# Editing an antibody Fv against a Terriglobus DUF465 protein

Target, a DUF465 domain-containing protein from Terriglobus: MQKPAKVQDKYYLKSLHEEIALFDRKLAHLAKYEVFASEAERDAAIGKMETKRATLARTAQKLVEDGIEFHPSELPRSLRTQTESTENANIA

Starting Fv, numbered sequentially along each chain: VH: EVQLLESGGGLVQPGGSLRLSCAASGFTLNSNLMAWVRQAPGKGLEWVSLLRAYTGYIYYADSVKGRFTISRDNSKNTLFLQMNRLRVEDTAVYFCVRSTIITPGAFDLWGRGTLVTVSS VL: DIQMTQSPSTLSASVGDRVTMTCRASQTIESALAWYQQKPGKAPKLLIYQASSLQSGIPSRFSGSGSGTEFTLTISSLQPDDVATYYCQQYYLLLTFGLGTKVEIK

Every structure and binding effect here is predicted; none is measured.

## Design 1: heavy-chain I102L

Heavy-chain I102, in CDR-H3, rests against target A57, R58 and Q61, and its backbone hydrogen-bonds to R58. I'd call I102L a loser for predicted binding. The model cannot place the variant reliably, so there are no contacts to explain why shifting one methyl branch hurts.

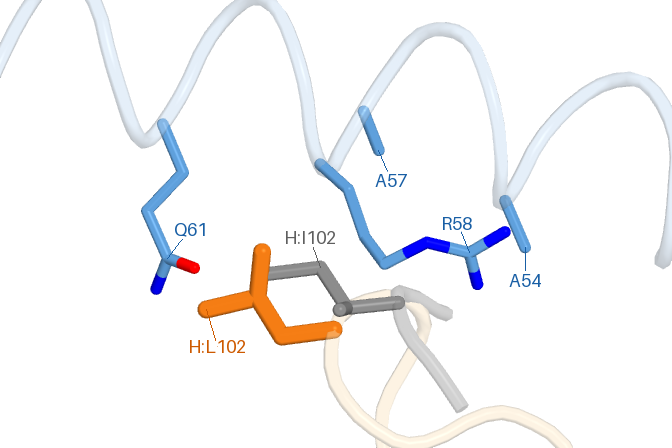
Heavy-chain I102L on the earlier pose, with the old side chain gray, the new one orange, and target A57, R58 and Q61 blue. The close-ups each come from a single predicted structure, whose polar contacts are dashed; the discussion ignores those that don't recur across predictions.

## Design 2: heavy-chain Y54Q+I101Y

Heavy-chain Y54, in CDR-H2, hydrogen-bonds to the backbone of target R77 and touches S78, while heavy-chain I101 sits among target R53, A57, S78 and L79. The pair is worth a look, because it impairs predicted binding. No dependable pose emerges. Lost ring packing at 54 or crowding at 101 could be responsible.

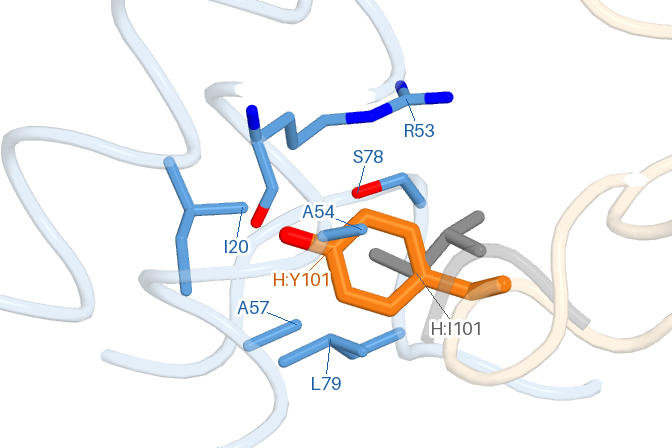
Heavy-chain I101Y on the earlier pose, near target R53, A57, S78 and L79.

## Design 3: heavy-chain Y57I+I101Y+I102Y

Heavy-chain Y57, in CDR-H2, lies against target A31, R42 and I46 and hydrogen-bonds to the A31 backbone. Both CDR-H3 isoleucines touch target A57. Against the running best, this set is predicted to underperform. Its placement is uncertain, though I suspect two adjacent tyrosines are hard to fit against the target helix.

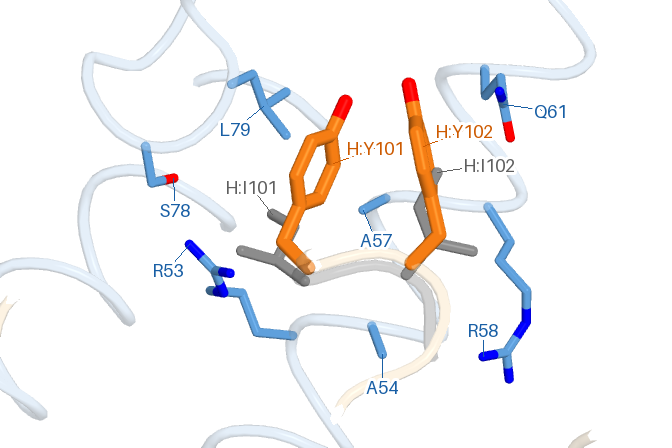
Heavy-chain I101Y+I102Y with target R53, A57, R58 and L79.

## Design 4: heavy-chain I102Q

This edit puts a polar amide where isoleucine meets target A57, R58 and Q61. I'd call I102Q a predicted loser. There is no trustworthy pose, but glutamine may be a poor match for the alanine methyl and the arginine's carbon chain.

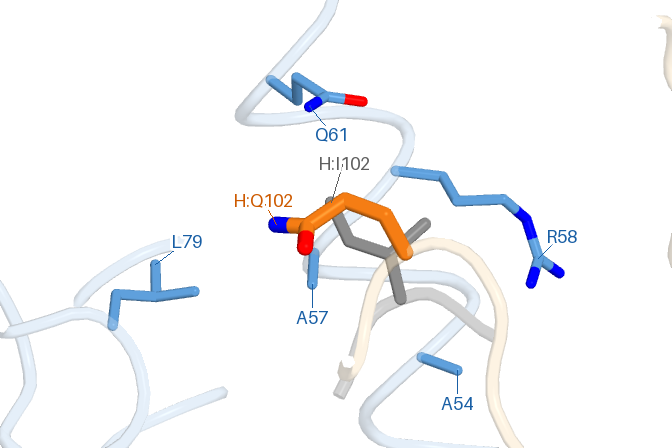
Heavy-chain I102Q on the earlier pose, beside target A57, R58 and Q61.

## Design 5: heavy-chain Y57S+I102G, light-chain A32S

Heavy-chain Y57 covers target A31, R42 and I46, and heavy-chain I102 covers target A57, R58 and Q61. Light-chain A32 has no consistent contact. The set deserves a look, because it weakens predicted binding. The complex is not modelled with confidence, plausibly because two packing side chains shrink at once.

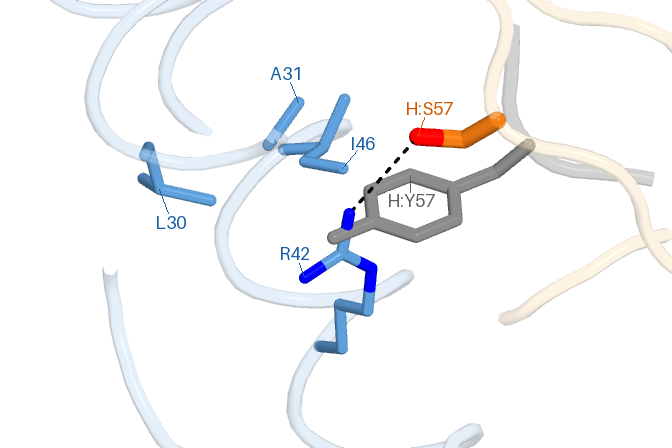
Heavy-chain Y57S with target L30, A31, R42 and I46.

## Design 6: heavy-chain Y54K+I101L, light-chain Y49R

Heavy-chain Y54 meets target R77 and S78, heavy-chain I101 nestles by target A57 and L79, and light-chain framework Y49 leans on target R58. This set's predicted standing is below the running best. No clear pose results. Both new positive charges would land near target arginines, so repulsion is a reasonable guess.

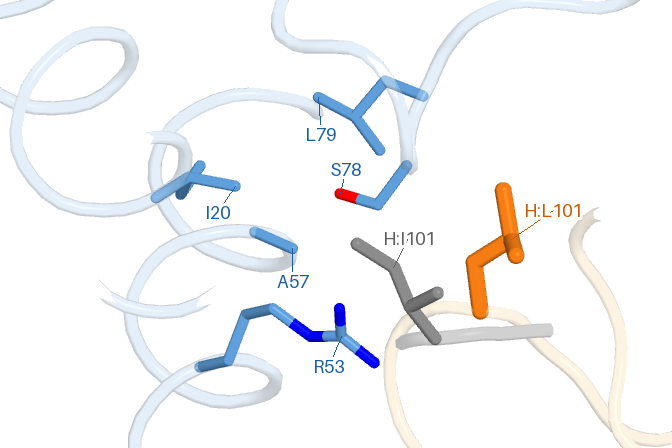
Heavy-chain I101L on the earlier pose, among target R53, A57, S78 and L79.

## Design 7: heavy-chain Y57I, light-chain L93V

Heavy-chain Y57 contacts target A31, R42 and I46, and light-chain L93, in CDR-L3, touches target D43. I'd call this pair a winner for predicted binding, and both edits carry forward.

Heavy-chain I57 gives up the backbone hydrogen bond but still meets target A31 and R42, while light-chain V93 settles against target A40 and A44. New hydrogen bonds link heavy-chain Y59 to the target D43 backbone and light-chain Y92 to target K48, though heavy-chain T55 loses target I46. The smaller branched side chains may seat the Fv better, but I can't split the credit.

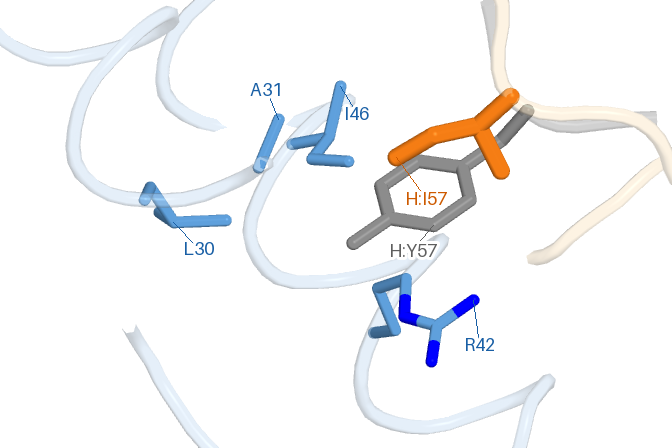
Heavy-chain Y57I with target L30, A31, R42 and I46.

## Design 8: heavy-chain T28L+S31L, light-chain Q50N

In CDR-H1, heavy-chain T28 touches target Q82 and heavy-chain S31 grazes target R80. Light-chain Q50 just reaches target T51. This set is interesting because it hardly moves predicted binding, so it is not kept. The leucines contact target Q82 and R80, light-chain N50 brushes target R58, and the hydrogen bond to target K48 disappears. Small gains and losses may cancel.

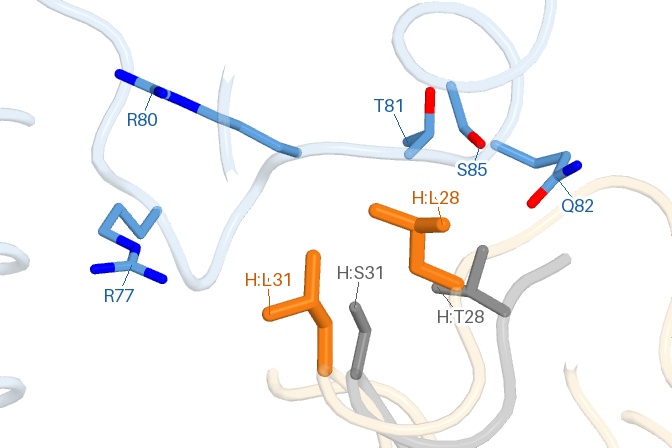
Heavy-chain T28L+S31L near target R80, T81 and Q82.

## Design 9: heavy-chain I102Y, light-chain V93L

Heavy-chain I102 lies on target A57, R58 and Q61, and light-chain V93 on target A40 and A44. Against the running best, the pair is predicted to underperform badly. No reliable pose remains. Both edits add bulk against helical alanines, where room is probably limited.

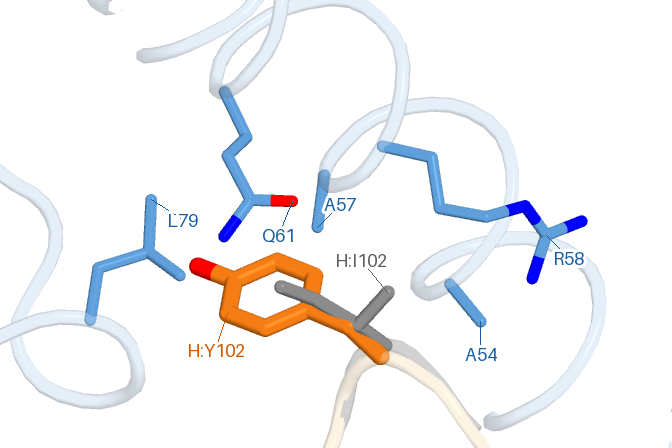
Heavy-chain I102Y on the earlier pose, beside target A57, R58 and Q61.

## Design 10: heavy-chain Y59P, light-chain E30I

Heavy-chain Y59 contacts target E39 and D43 and hydrogen-bonds to the D43 backbone, whereas light-chain E30 only skims target K48. I'd call this a big predicted loser. The model finds no convincing placement. Proline removes the ring and hydroxyl and could distort CDR-H2, making it my main suspect, although it is not tested alone.

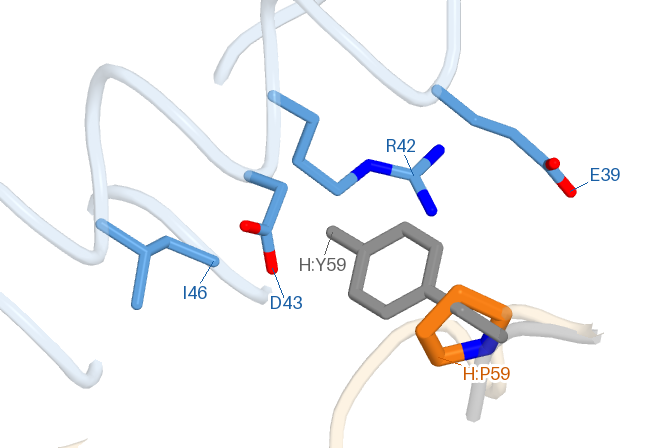
Heavy-chain Y59P on the earlier pose, near target E39, R42 and D43.

## Design 11: heavy-chain A53K

Heavy-chain A53, in CDR-H2, makes only glancing contact with target E50. A53K is worth a look, because it improves predicted binding, and it joins the running best.

The lysine has no persistent target partner. Heavy-chain Y54 shifts its packing from target R77 to S78, and light-chain Y92 loses its hydrogen bond to target K48. These contacts don't explain the gain, though longer-range attraction to the target's acidic residues is possible.

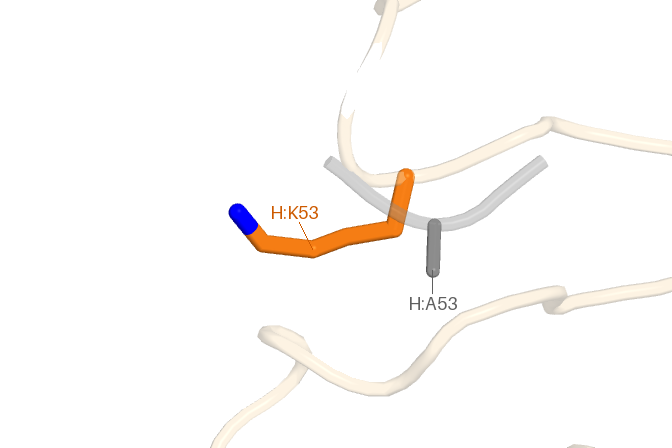
Heavy-chain A53K, with no target residue close enough to draw.

## Design 12: heavy-chain N32D+Y54F+I102L

Heavy-chain N32 hydrogen-bonds to target E50 and R53. Heavy-chain Y54 now touches target D24, L27 and S78, and heavy-chain I102 touches target A57 and R58. This set is predicted to outperform the running best by a wide margin, and all three edits carry forward.

Heavy-chain F54 adds target R77 to its contacts, heavy-chain L102 keeps the isoleucine's contacts, and heavy-chain D32 has no steady partner. Heavy-chain F27 and L29 gain target T81, and heavy-chain S31 hydrogen-bonds to the target S78 backbone, while light-chain Y49 leaves target R58. My reading is that the set fits the target's 77–82 stretch better. Since I102L loses alone in design 1, it may be a passenger or depend on its new surroundings.

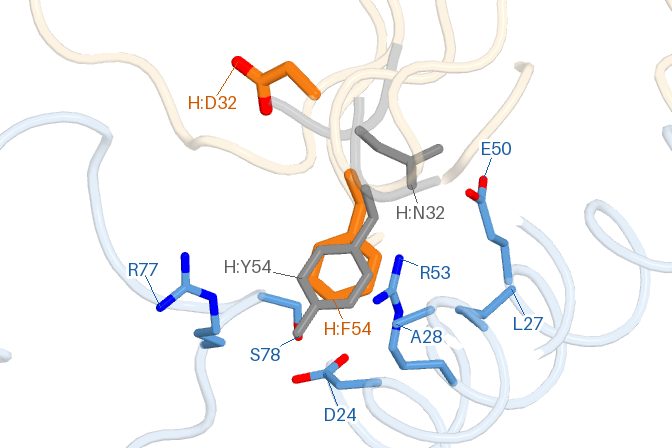
Heavy-chain Y54F+N32D with target D24, L27, E50, R53, R77 and S78.

## Design 13: heavy-chain N30G+G56N+L102G

Heavy-chain N30 touches target Q82, heavy-chain G56 has no regular contact, and heavy-chain L102 covers target A57 and R58. I'd call the set a loser for predicted binding. Heavy-chain G30 only grazes the target, and N56 gains nothing. Heavy-chain G102 keeps the backbone hydrogen bond to target R58 but loses the packing, which suggests that the side chain matters too.

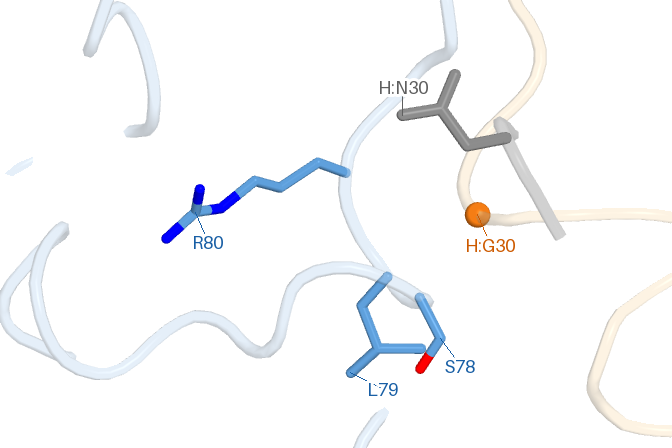
Heavy-chain N30G, with the old binder laid onto the new pose, near target S78, L79 and R80.

## Design 14: heavy-chain N30K+F54Q+T55M

Heavy-chain N30 meets target Q82, heavy-chain F54 sits among target D24, L27, R77 and S78, and heavy-chain T55 touches target L27 and A31. The set merits attention, because it sharply impairs predicted binding.

The pose shifts. Heavy-chain Q54 trades the ring's packing for a hydrogen bond to target R53, heavy-chain M55 reaches target A31 and I46, and heavy-chain K30 scarcely meets target Q82. Heavy-chain S31 loses target S78, and heavy-chain I57 loses target I46. Removing the ring plausibly unseats its neighbours.

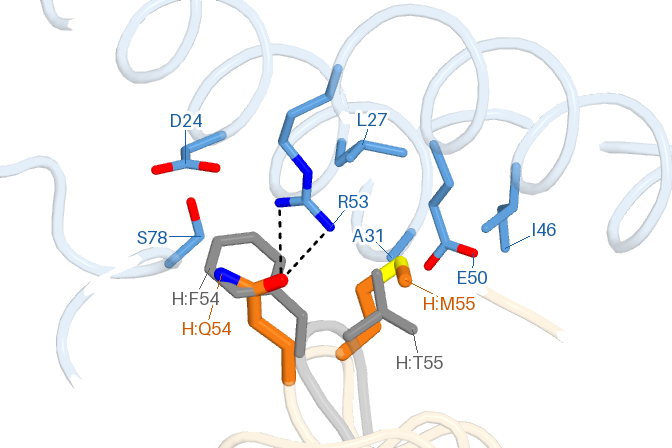
Heavy-chain F54Q+T55M with target L27, A31, I46, R53 and S78.

## Design 15: heavy-chain F54Y

This edit restores a hydroxyl to the ring lying against target D24, L27, R77 and S78. Its predicted standing is far below the running best.

The ring loses target R77, heavy-chain S31 loses target S78, and heavy-chain I101 loses target A57. Heavy-chain D32 gains a salt bridge to target R53 but sits near the like-charged E50. This reversal isolates phenylalanine as important in this background, probably because the hydroxyl doesn't fit the snugger arrangement.

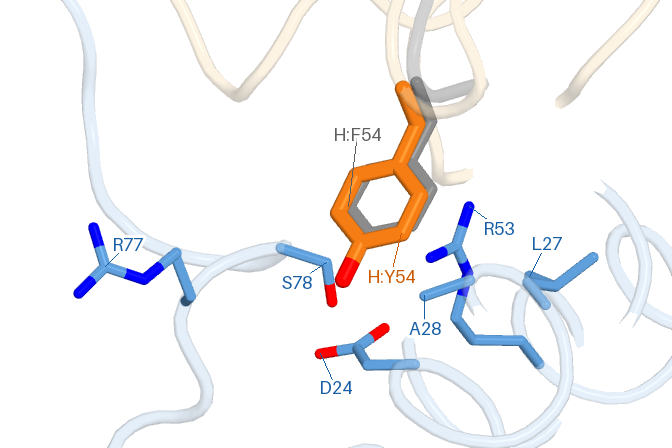
Heavy-chain F54Y among target D24, L27, R77 and S78.

## Design 16: heavy-chain T28E+R52I+Y59H

Heavy-chain R52, in CDR-H2, forms salt bridges with target D43 and E50 and touches I46. Heavy-chain Y59 rests on target E39 and hydrogen-bonds to R42 and D43, while heavy-chain T28 skims target T81 and Q82. I'd call this a major predicted loser. No credible pose survives, likely because the edits strip charge pairing and hydrogen bonds from an acidic helix face.

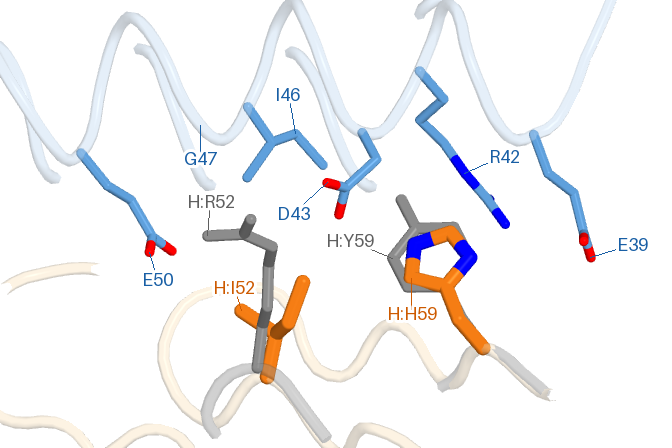
Heavy-chain Y59H+R52I on the earlier pose, with target E39, R42, D43 and E50.

## Design 17: heavy-chain N30I+T55I+I101W

Heavy-chain N30 contacts target Q82, heavy-chain T55 contacts target L27 and A31, and heavy-chain I101 contacts target A57, S78 and L79. This one is worth a look, because predicted binding falls steeply. The Fv shifts, leaving heavy-chain I30 and W101 without stable contacts and heavy-chain I55 against target M49. Tryptophan may be too large for the isoleucine's niche, though the other edits could contribute.

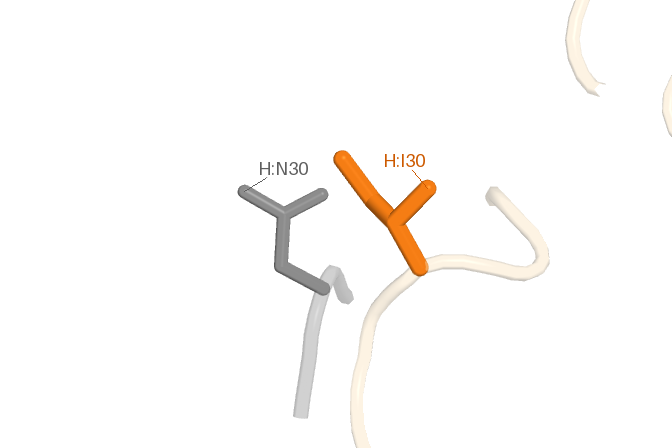
Heavy-chain N30I, with the old binder laid onto the new pose and no target residue near enough to draw.

## Design 18: heavy-chain S31Q, light-chain Y92M+V93L

Heavy-chain S31 hydrogen-bonds to the target S78 backbone, light-chain Y92 brushes target A44 and K48, and light-chain V93 sits on target A40 and A44. The set is predicted to underperform the running best by a long way.

Heavy-chain Q31 touches target S78 without the hydrogen bond, light-chain L93 keeps only target A40, and light-chain M92 stays marginal. Heavy-chain I101 also loses target A57. Longer side chains at 31 and 93 may disturb a close fit.

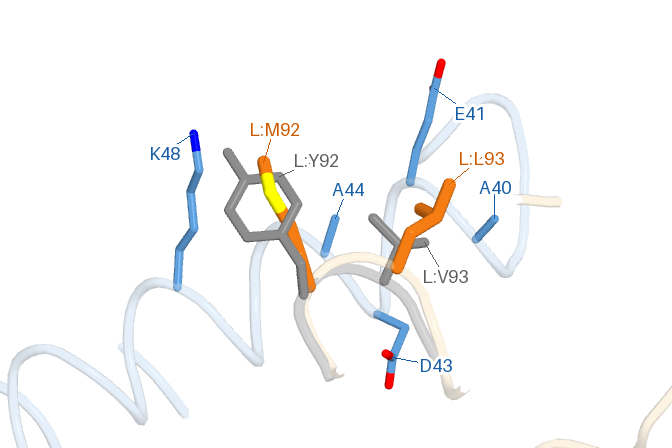
Light-chain V93L+Y92M near target A40, D43, A44 and K48.

## What this target wants from a binder

The overall best is design 12, predicted to bind far better than the start. It carries heavy-chain N32D+A53K+Y54F+Y57I+I102L and light-chain L93V.

Final Fv: VH: EVQLLESGGGLVQPGGSLRLSCAASGFTLNSDLMAWVRQAPGKGLEWVSLLRKFTGIIYYADSVKGRFTISRDNSKNTLFLQMNRLRVEDTAVYFCVRSTILTPGAFDLWGRGTLVTVSS VL: DIQMTQSPSTLSASVGDRVTMTCRASQTIESALAWYQQKPGKAPKLLIYQASSLQSGIPSRFSGSGSGTEFTLTISSLQPDDVATYYCQQYYVLLTFGLGTKVEIK

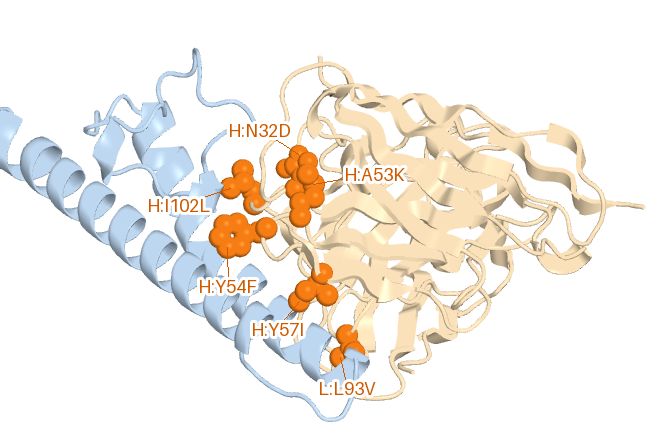
The final complex, with the target pale blue, the binder pale orange and side chains that differ from the start as orange spheres.

The predictions favor charged and polar partners along the target's acidic helix: heavy-chain R52 for target D43 and E50, heavy-chain Y59 for target R42 and D43, and heavy-chain K65 for target E39. The light-chain L94 backbone also hydrogen-bonds to target D43.

Around these, they favor closely sized nonpolar side chains. The clearest case is phenylalanine at heavy-chain 54, between target L27 and R77. Heavy-chain I57 suits target A31 and I46, heavy-chain I101 and L102 flank target A57, and light-chain V93 fits target A40 and A44. A small hydrogen-bond donor at heavy-chain 31 suits the target S78 backbone.

The predictions argue against tyrosine or flexible polar residues at heavy-chain 54, aromatics at 101 or 102, glycine or glutamine at 102, replacing R52 or Y59, and returning to leucine at light-chain 93. Most of those warnings come from combined edits, so they are less certain than the preference for heavy-chain F54.